# Substitutions in an antibody Fv against human COA8

The target was human cytochrome c oxidase assembly factor 8 (COA8).

Target sequence: APERGAERRDTAPSGVSRFCPPRKSCHDWIGPPDKYSNLRPVHFYIPENESPLEQKLRKLRQETQEWNQQFWANQNLTFSKEKEEFIHSRLKTKGLGLRTESGQKATLNAEEMADFYKEFLSKNFQKHMYYNRDWYKRNFAITFFMGKVALERIWNKLKQKQKKRSN

Starting Fv, numbered sequentially along its heavy (H:) and light (L:) chains: VH: EVQLVESGGGLVQPGRSLRLSCAASGFTFDSYGMNWVRQAPGKGLEWVSTISTSGRRTEYADSVQGRFTISRDNGKNSLYLQMNSLRAEDTALYFCAKDYEFKSWSFDYWGQGTMVTVSS VL: QSELTQPRSVSGSPGQSVTISCTGTSSNIEAGEDVHWYQQHPGKAPKLLISDNSERPSGVPDRFSGSKSGNTASLTISGLQAEDEADYYCQSYDSSLDAHVFGTGTDVTVL

All structures and binding outcomes described here were computed, not measured.

Variant 1. H:D30P, in CDR-H1, left computed binding about the same. H:Asp30 had only grazed target Trp67 and Gln70, so there may have been little to lose. The proline variant could not be placed reliably on the target, leaving its contacts unknown. The starting design remained the best design so far.

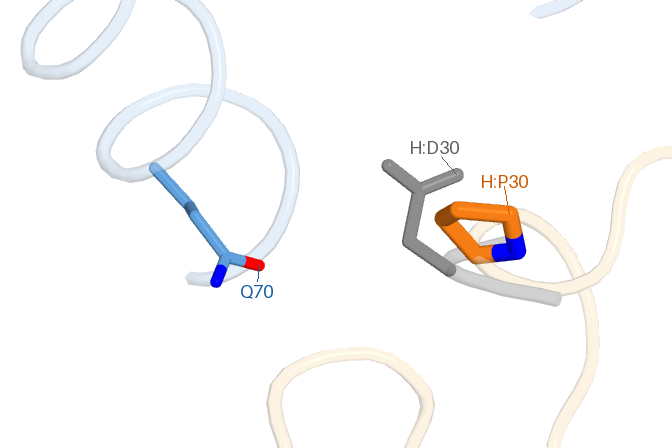
H:D30P is shown with target Gln70, with the old side chain in gray, the new one in orange and the target in blue. In every panel, a dashed line is a polar contact in that particular model; the text goes by what most predictions agree on, which may be fewer bonds.

Variant 2. H:W105V, in CDR-H3, was predicted to be tolerated, without a gain. H:Trp105 had rested against target Lys56 and Lys59, whose long aliphatic stems can accommodate an aromatic ring. The valine model was too uncertain to show why losing that ring made so little difference. Tryptophan stayed.

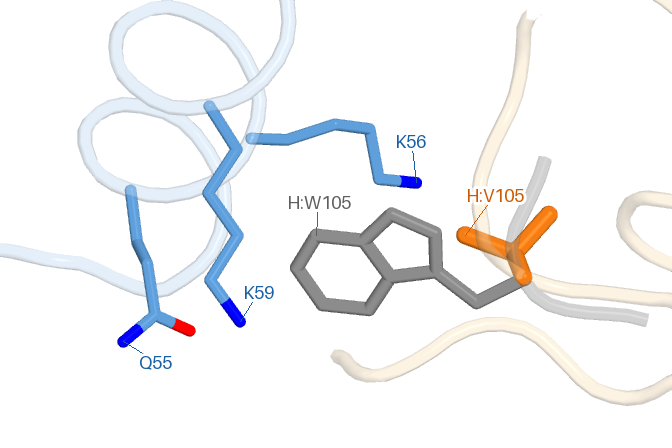
H:W105V is shown with target Gln55, Lys56 and Lys59.

Variant 3. With H:D30S, computed binding went up. Aspartate had brushed target Trp67 and Gln70, whereas serine brushed only Trp67. New packing appeared elsewhere: H:Arg57 against target Glu63, H:Phe102 against target Ile142, and H:Trp105 against target Leu60. Proline had also removed the charge without helping, so serine's small size and freer backbone may have let the loops settle differently. This became the best design so far.

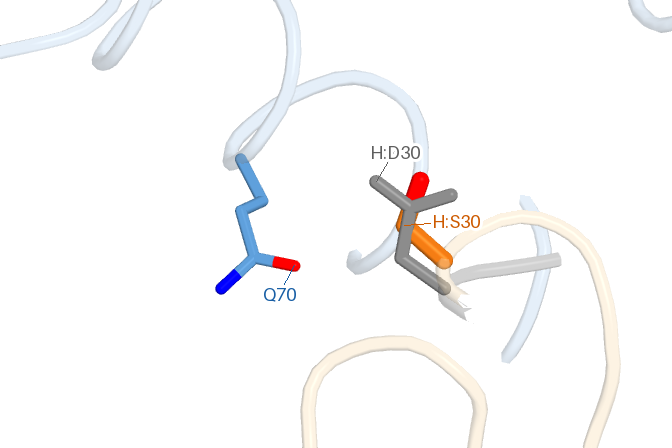
H:D30S is shown with target Gln70.

Variant 4. H:R56D, in CDR-H2, was predicted to be severely damaging. H:Arg56 had lain against target Glu66 and hydrogen-bonded to target Gln69. No dependable structure emerged for the variant, but replacing a long positive side chain with a short negative one beside a glutamate plausibly introduced repulsion. Arginine was retained.

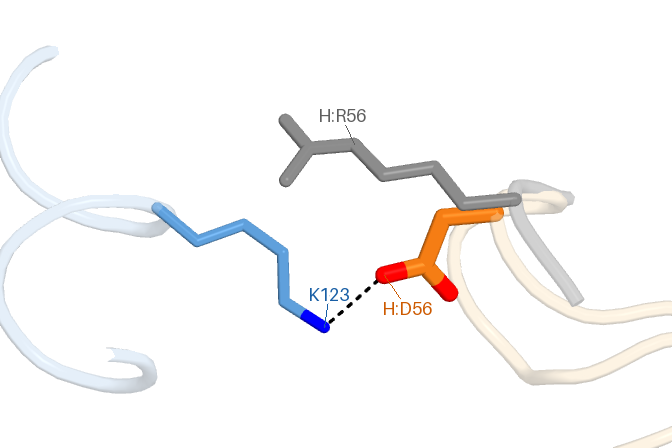
H:R56D is shown with target Lys123, with the old binder laid onto the new pose.

Variant 5. Predicted binding was weaker with H:K103M, in CDR-H3. H:Lys103 had made a backbone hydrogen bond to target Lys56 and packed against target Ala141 and Phe145. Methionine instead met target Lys59, Leu60 and Glu63. Some contacts formed elsewhere, including a hydrogen bond from H:Arg57 to target Gln62, but the packing that had arrived with H:D30S disappeared. The hydrophobic side chain may have drawn the loop into a poorer arrangement, and it was not kept.

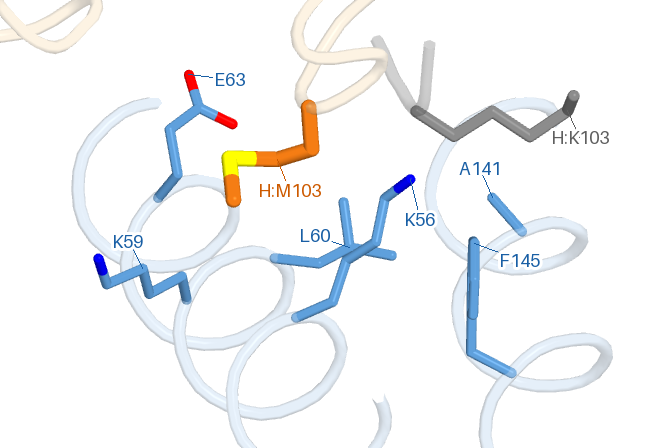
H:K103M is shown with target Lys56, Lys59, Leu60, Glu63, Ala141 and Phe145.

Variant 6. With H:K103N, computed binding went down sharply. Asparagine is polar and lacks lysine's long carbon stem, so it may have been a poor neighbor for target Ala141 and Phe145. The modelled complex was too uncertain to confirm this. The best design so far still carried only H:D30S.

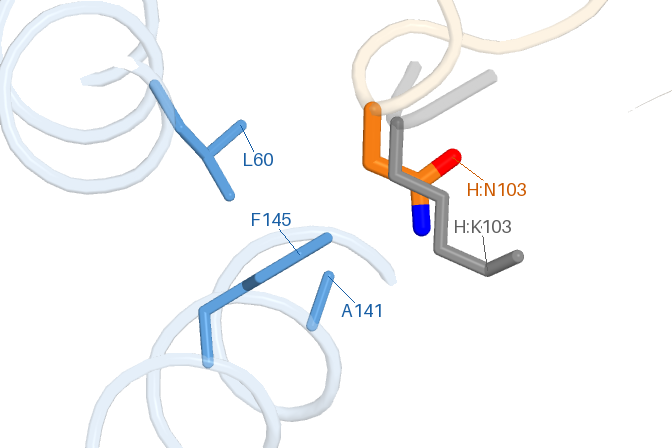
H:K103N is shown with target Leu60, Ala141 and Phe145.

Variant 7. The Fv carrying H:E59D, in CDR-H2, was predicted to bind far more weakly. H:Glu59 had formed a salt bridge with target Lys59. Aspartate keeps the charge but is one methylene shorter, which could have altered that pairing. With no trustworthy structure, however, the size of the loss remained unexplained. Glutamate stayed.

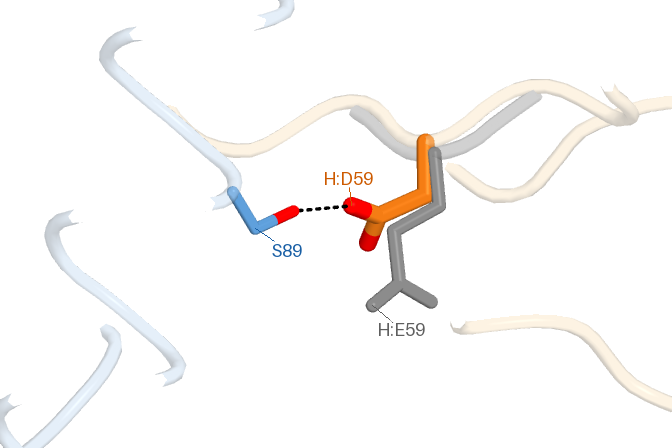
H:E59D is shown with target Ser89, with the old binder laid onto the new pose.

Variant 8. Predicted binding was stronger with H:K103G. Glycine gave up lysine's packing against target Ala141 and Phe145 but preserved the backbone hydrogen bond to target Lys56. In CDR-H2, H:Ser52 replaced H:Arg57 against target Glu63, and H:Ser54 exchanged a hydrogen bond to target Glu66 for a backbone one to target Gln70. H:Ser31 lost its backbone bond to target Arg138. Taken with methionine and asparagine, this suggested that backbone placement mattered more here than side-chain packing. H:D30S/K103G became the best design so far.

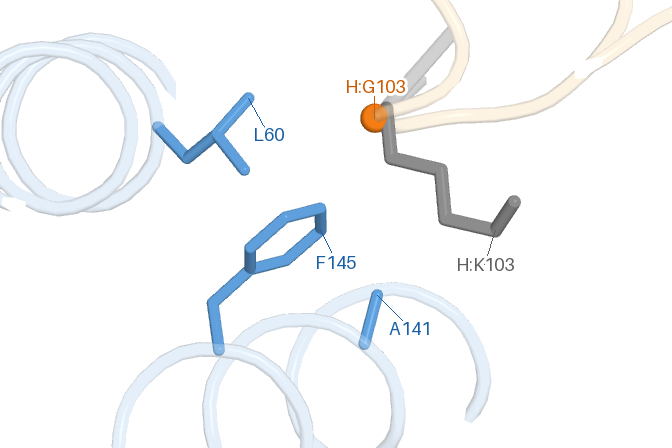
H:K103G is shown with target Leu60, Ala141 and Phe145.

Variant 9. H:R57Y, in CDR-H2, was inferior by the score. H:Arg57 had packed against target Gln62 and Glu66, forming a salt bridge with the latter. Tyrosine covered both and Glu63 too, but could not supply the charge. H:Ser52 and H:Ser54 gained hydrogen bonds to target Glu66, while H:Arg56 lost its bond to target Gln69 and approached the like-charged target Arg40. The added contacts apparently did not repay the poorer electrostatics, and arginine stayed.

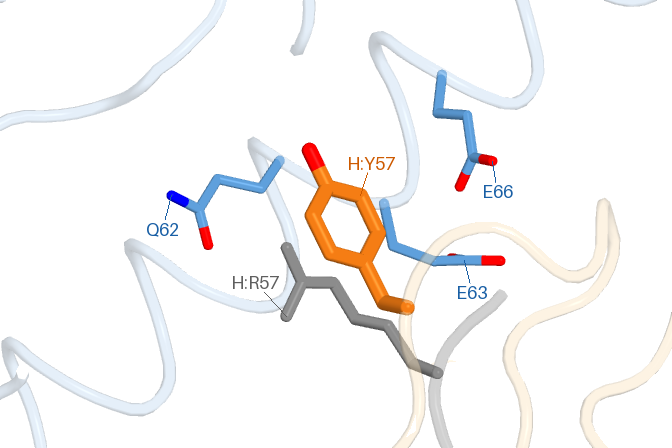
H:R57Y is shown with target Gln62, Glu63 and Glu66.

Variant 10. With H:T53Y, in CDR-H2, predicted binding was much weaker. H:Thr53 had hydrogen-bonded to target Glu63 through both backbone and side chain. A bulky ring may not have fitted against this helix, although the variant's position on the target was unresolved. The substitution was dropped.

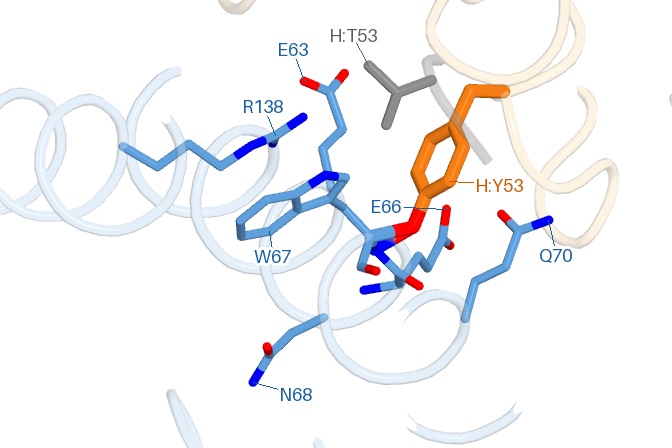
H:T53Y is shown with target Glu63, Glu66, Trp67, Asn68, Gln70 and Arg138.

Variant 11. With H:T53A, the Fv was predicted to bind more tightly. Alanine lost threonine's hydrogen bonds to target Glu63 and only skimmed target Trp67, Gln70 and Arg138. CDR-H1 engaged more closely: H:Thr28 hydrogen-bonded to target Arg133, while H:Ser31 packed against target Asp134 and regained its backbone bond to target Arg138. Meanwhile, H:Phe102 lost its packing with target Leu60, Ala141 and Ile142. Given the tyrosine result, small size seemed more valuable here than hydrogen bonding, perhaps by letting the neighboring loop approach. The substitution joined the best design so far.

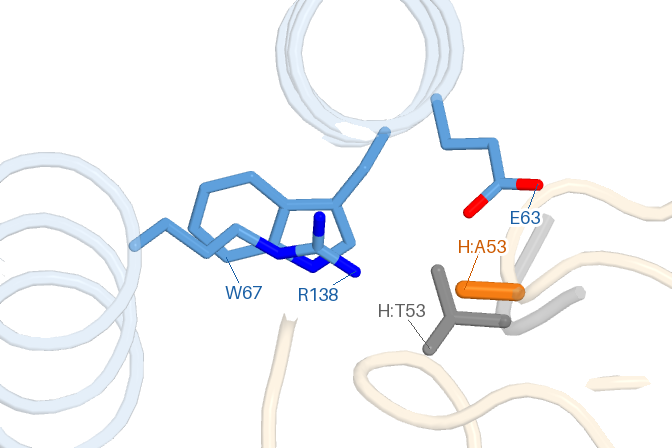
H:T53A is shown with target Glu63, Trp67 and Arg138.

Variant 12. H:R56K left computed binding essentially unchanged. Lysine still lay against target Glu66 but lacked arginine's hydrogen bond to target Gln69. Set beside the aspartate result, this suggested that a long, positive side chain mattered more than that particular bond. The substitution was not carried forward.

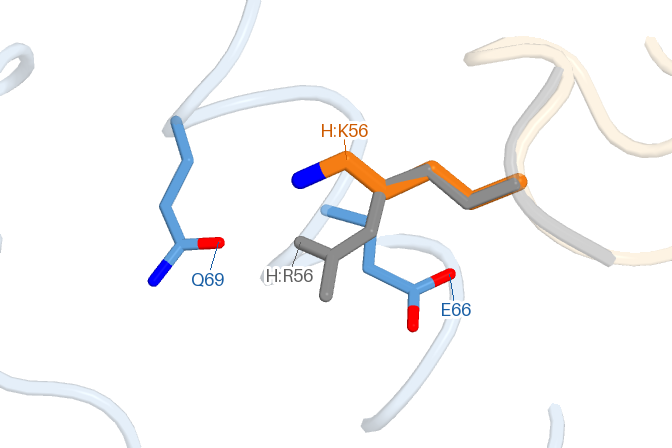
H:R56K is shown with target Glu66 and Gln69.

Variant 13. H:W105N was predicted to be tolerated but brought no advantage. Tryptophan had covered target Gln55, Lys56 and Lys59, whereas asparagine scarcely reached Lys56. New hydrogen bonds from H:Tyr32 to target Lys137 and from L:Tyr93 to target Lys59 may have compensated. As with valine, the large ring appeared dispensable, though the best design so far kept it.

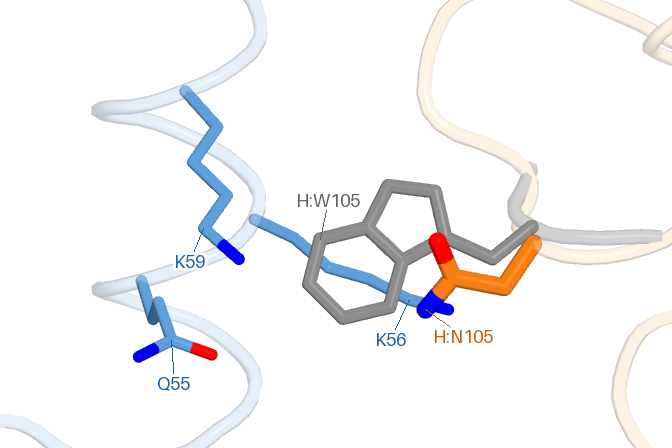
H:W105N is shown with target Gln55, Lys56 and Lys59.

Variant 14. With L:Y93W, in CDR-L3, predicted binding held roughly steady. Both rings made only glancing contact with target Gln55 and Lys59. The salt bridge from H:Glu59 to target Lys59 disappeared at no evident cost, suggesting that its loss alone would not explain H:E59D. Tyrosine was retained.

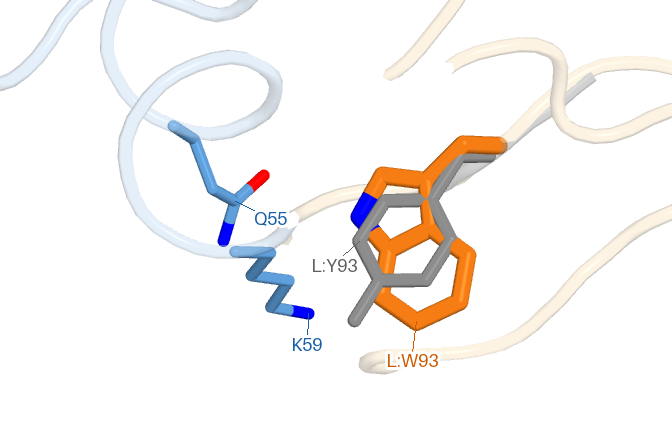
L:Y93W is shown with target Gln55 and Lys59.

The best design overall carried H:D30S/T53A/K103G with an unchanged light chain. It was predicted to bind far more tightly than the start, and its interface was modelled with confidence.

Final sequence: VH: EVQLVESGGGLVQPGRSLRLSCAASGFTFSSYGMNWVRQAPGKGLEWVSTISASGRRTEYADSVQGRFTISRDNGKNSLYLQMNSLRAEDTALYFCAKDYEFGSWSFDYWGQGTMVTVSS VL: QSELTQPRSVSGSPGQSVTISCTGTSSNIEAGEDVHWYQQHPGKAPKLLISDNSERPSGVPDRFSGSKSGNTASLTISGLQAEDEADYYCQSYDSSLDAHVFGTGTDVTVL

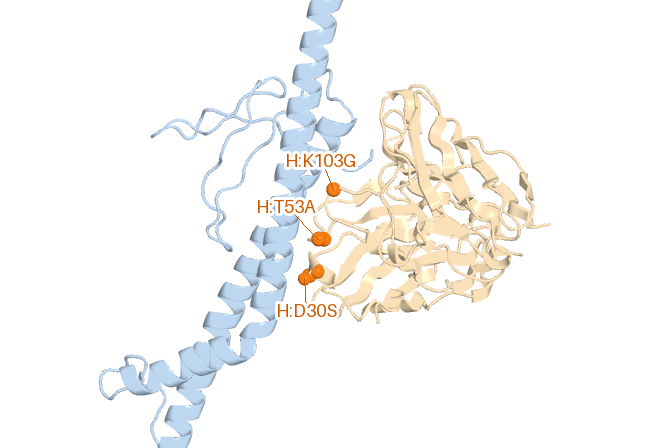
The whole final complex is shown with the target in pale blue, the binder in pale orange and the H:D30S/T53A/K103G substitutions as orange spheres.

For this helical surface of COA8, the predictions favored complementary charges. In CDR-H2, that meant long, positive side chains beside target Glu66: arginine or lysine at H:56, and arginine at H:57. Binder acids met target lysines, with H:Glu59 pairing with Lys59, and L:Asp34 and L:Asp52 with Lys56. H:Thr28, H:Ser31 and H:Phe102 held the target stretch from Arg133 to Arg138, while H:Ser54 and H:Asn74 bonded to target Gln70, although these residues and the light-chain acids were never varied.

Around those contacts, the predictions favored small residues: serine at H:30, alanine at H:53 and glycine at H:103. H:105 accepted valine or asparagine, and L:93 accepted tryptophan. The changes predicted to be worth avoiding were a bulky ring at H:53, an acid at H:56, tyrosine in place of the charge at H:57, a shorter acid at H:59, and methionine or asparagine at H:103.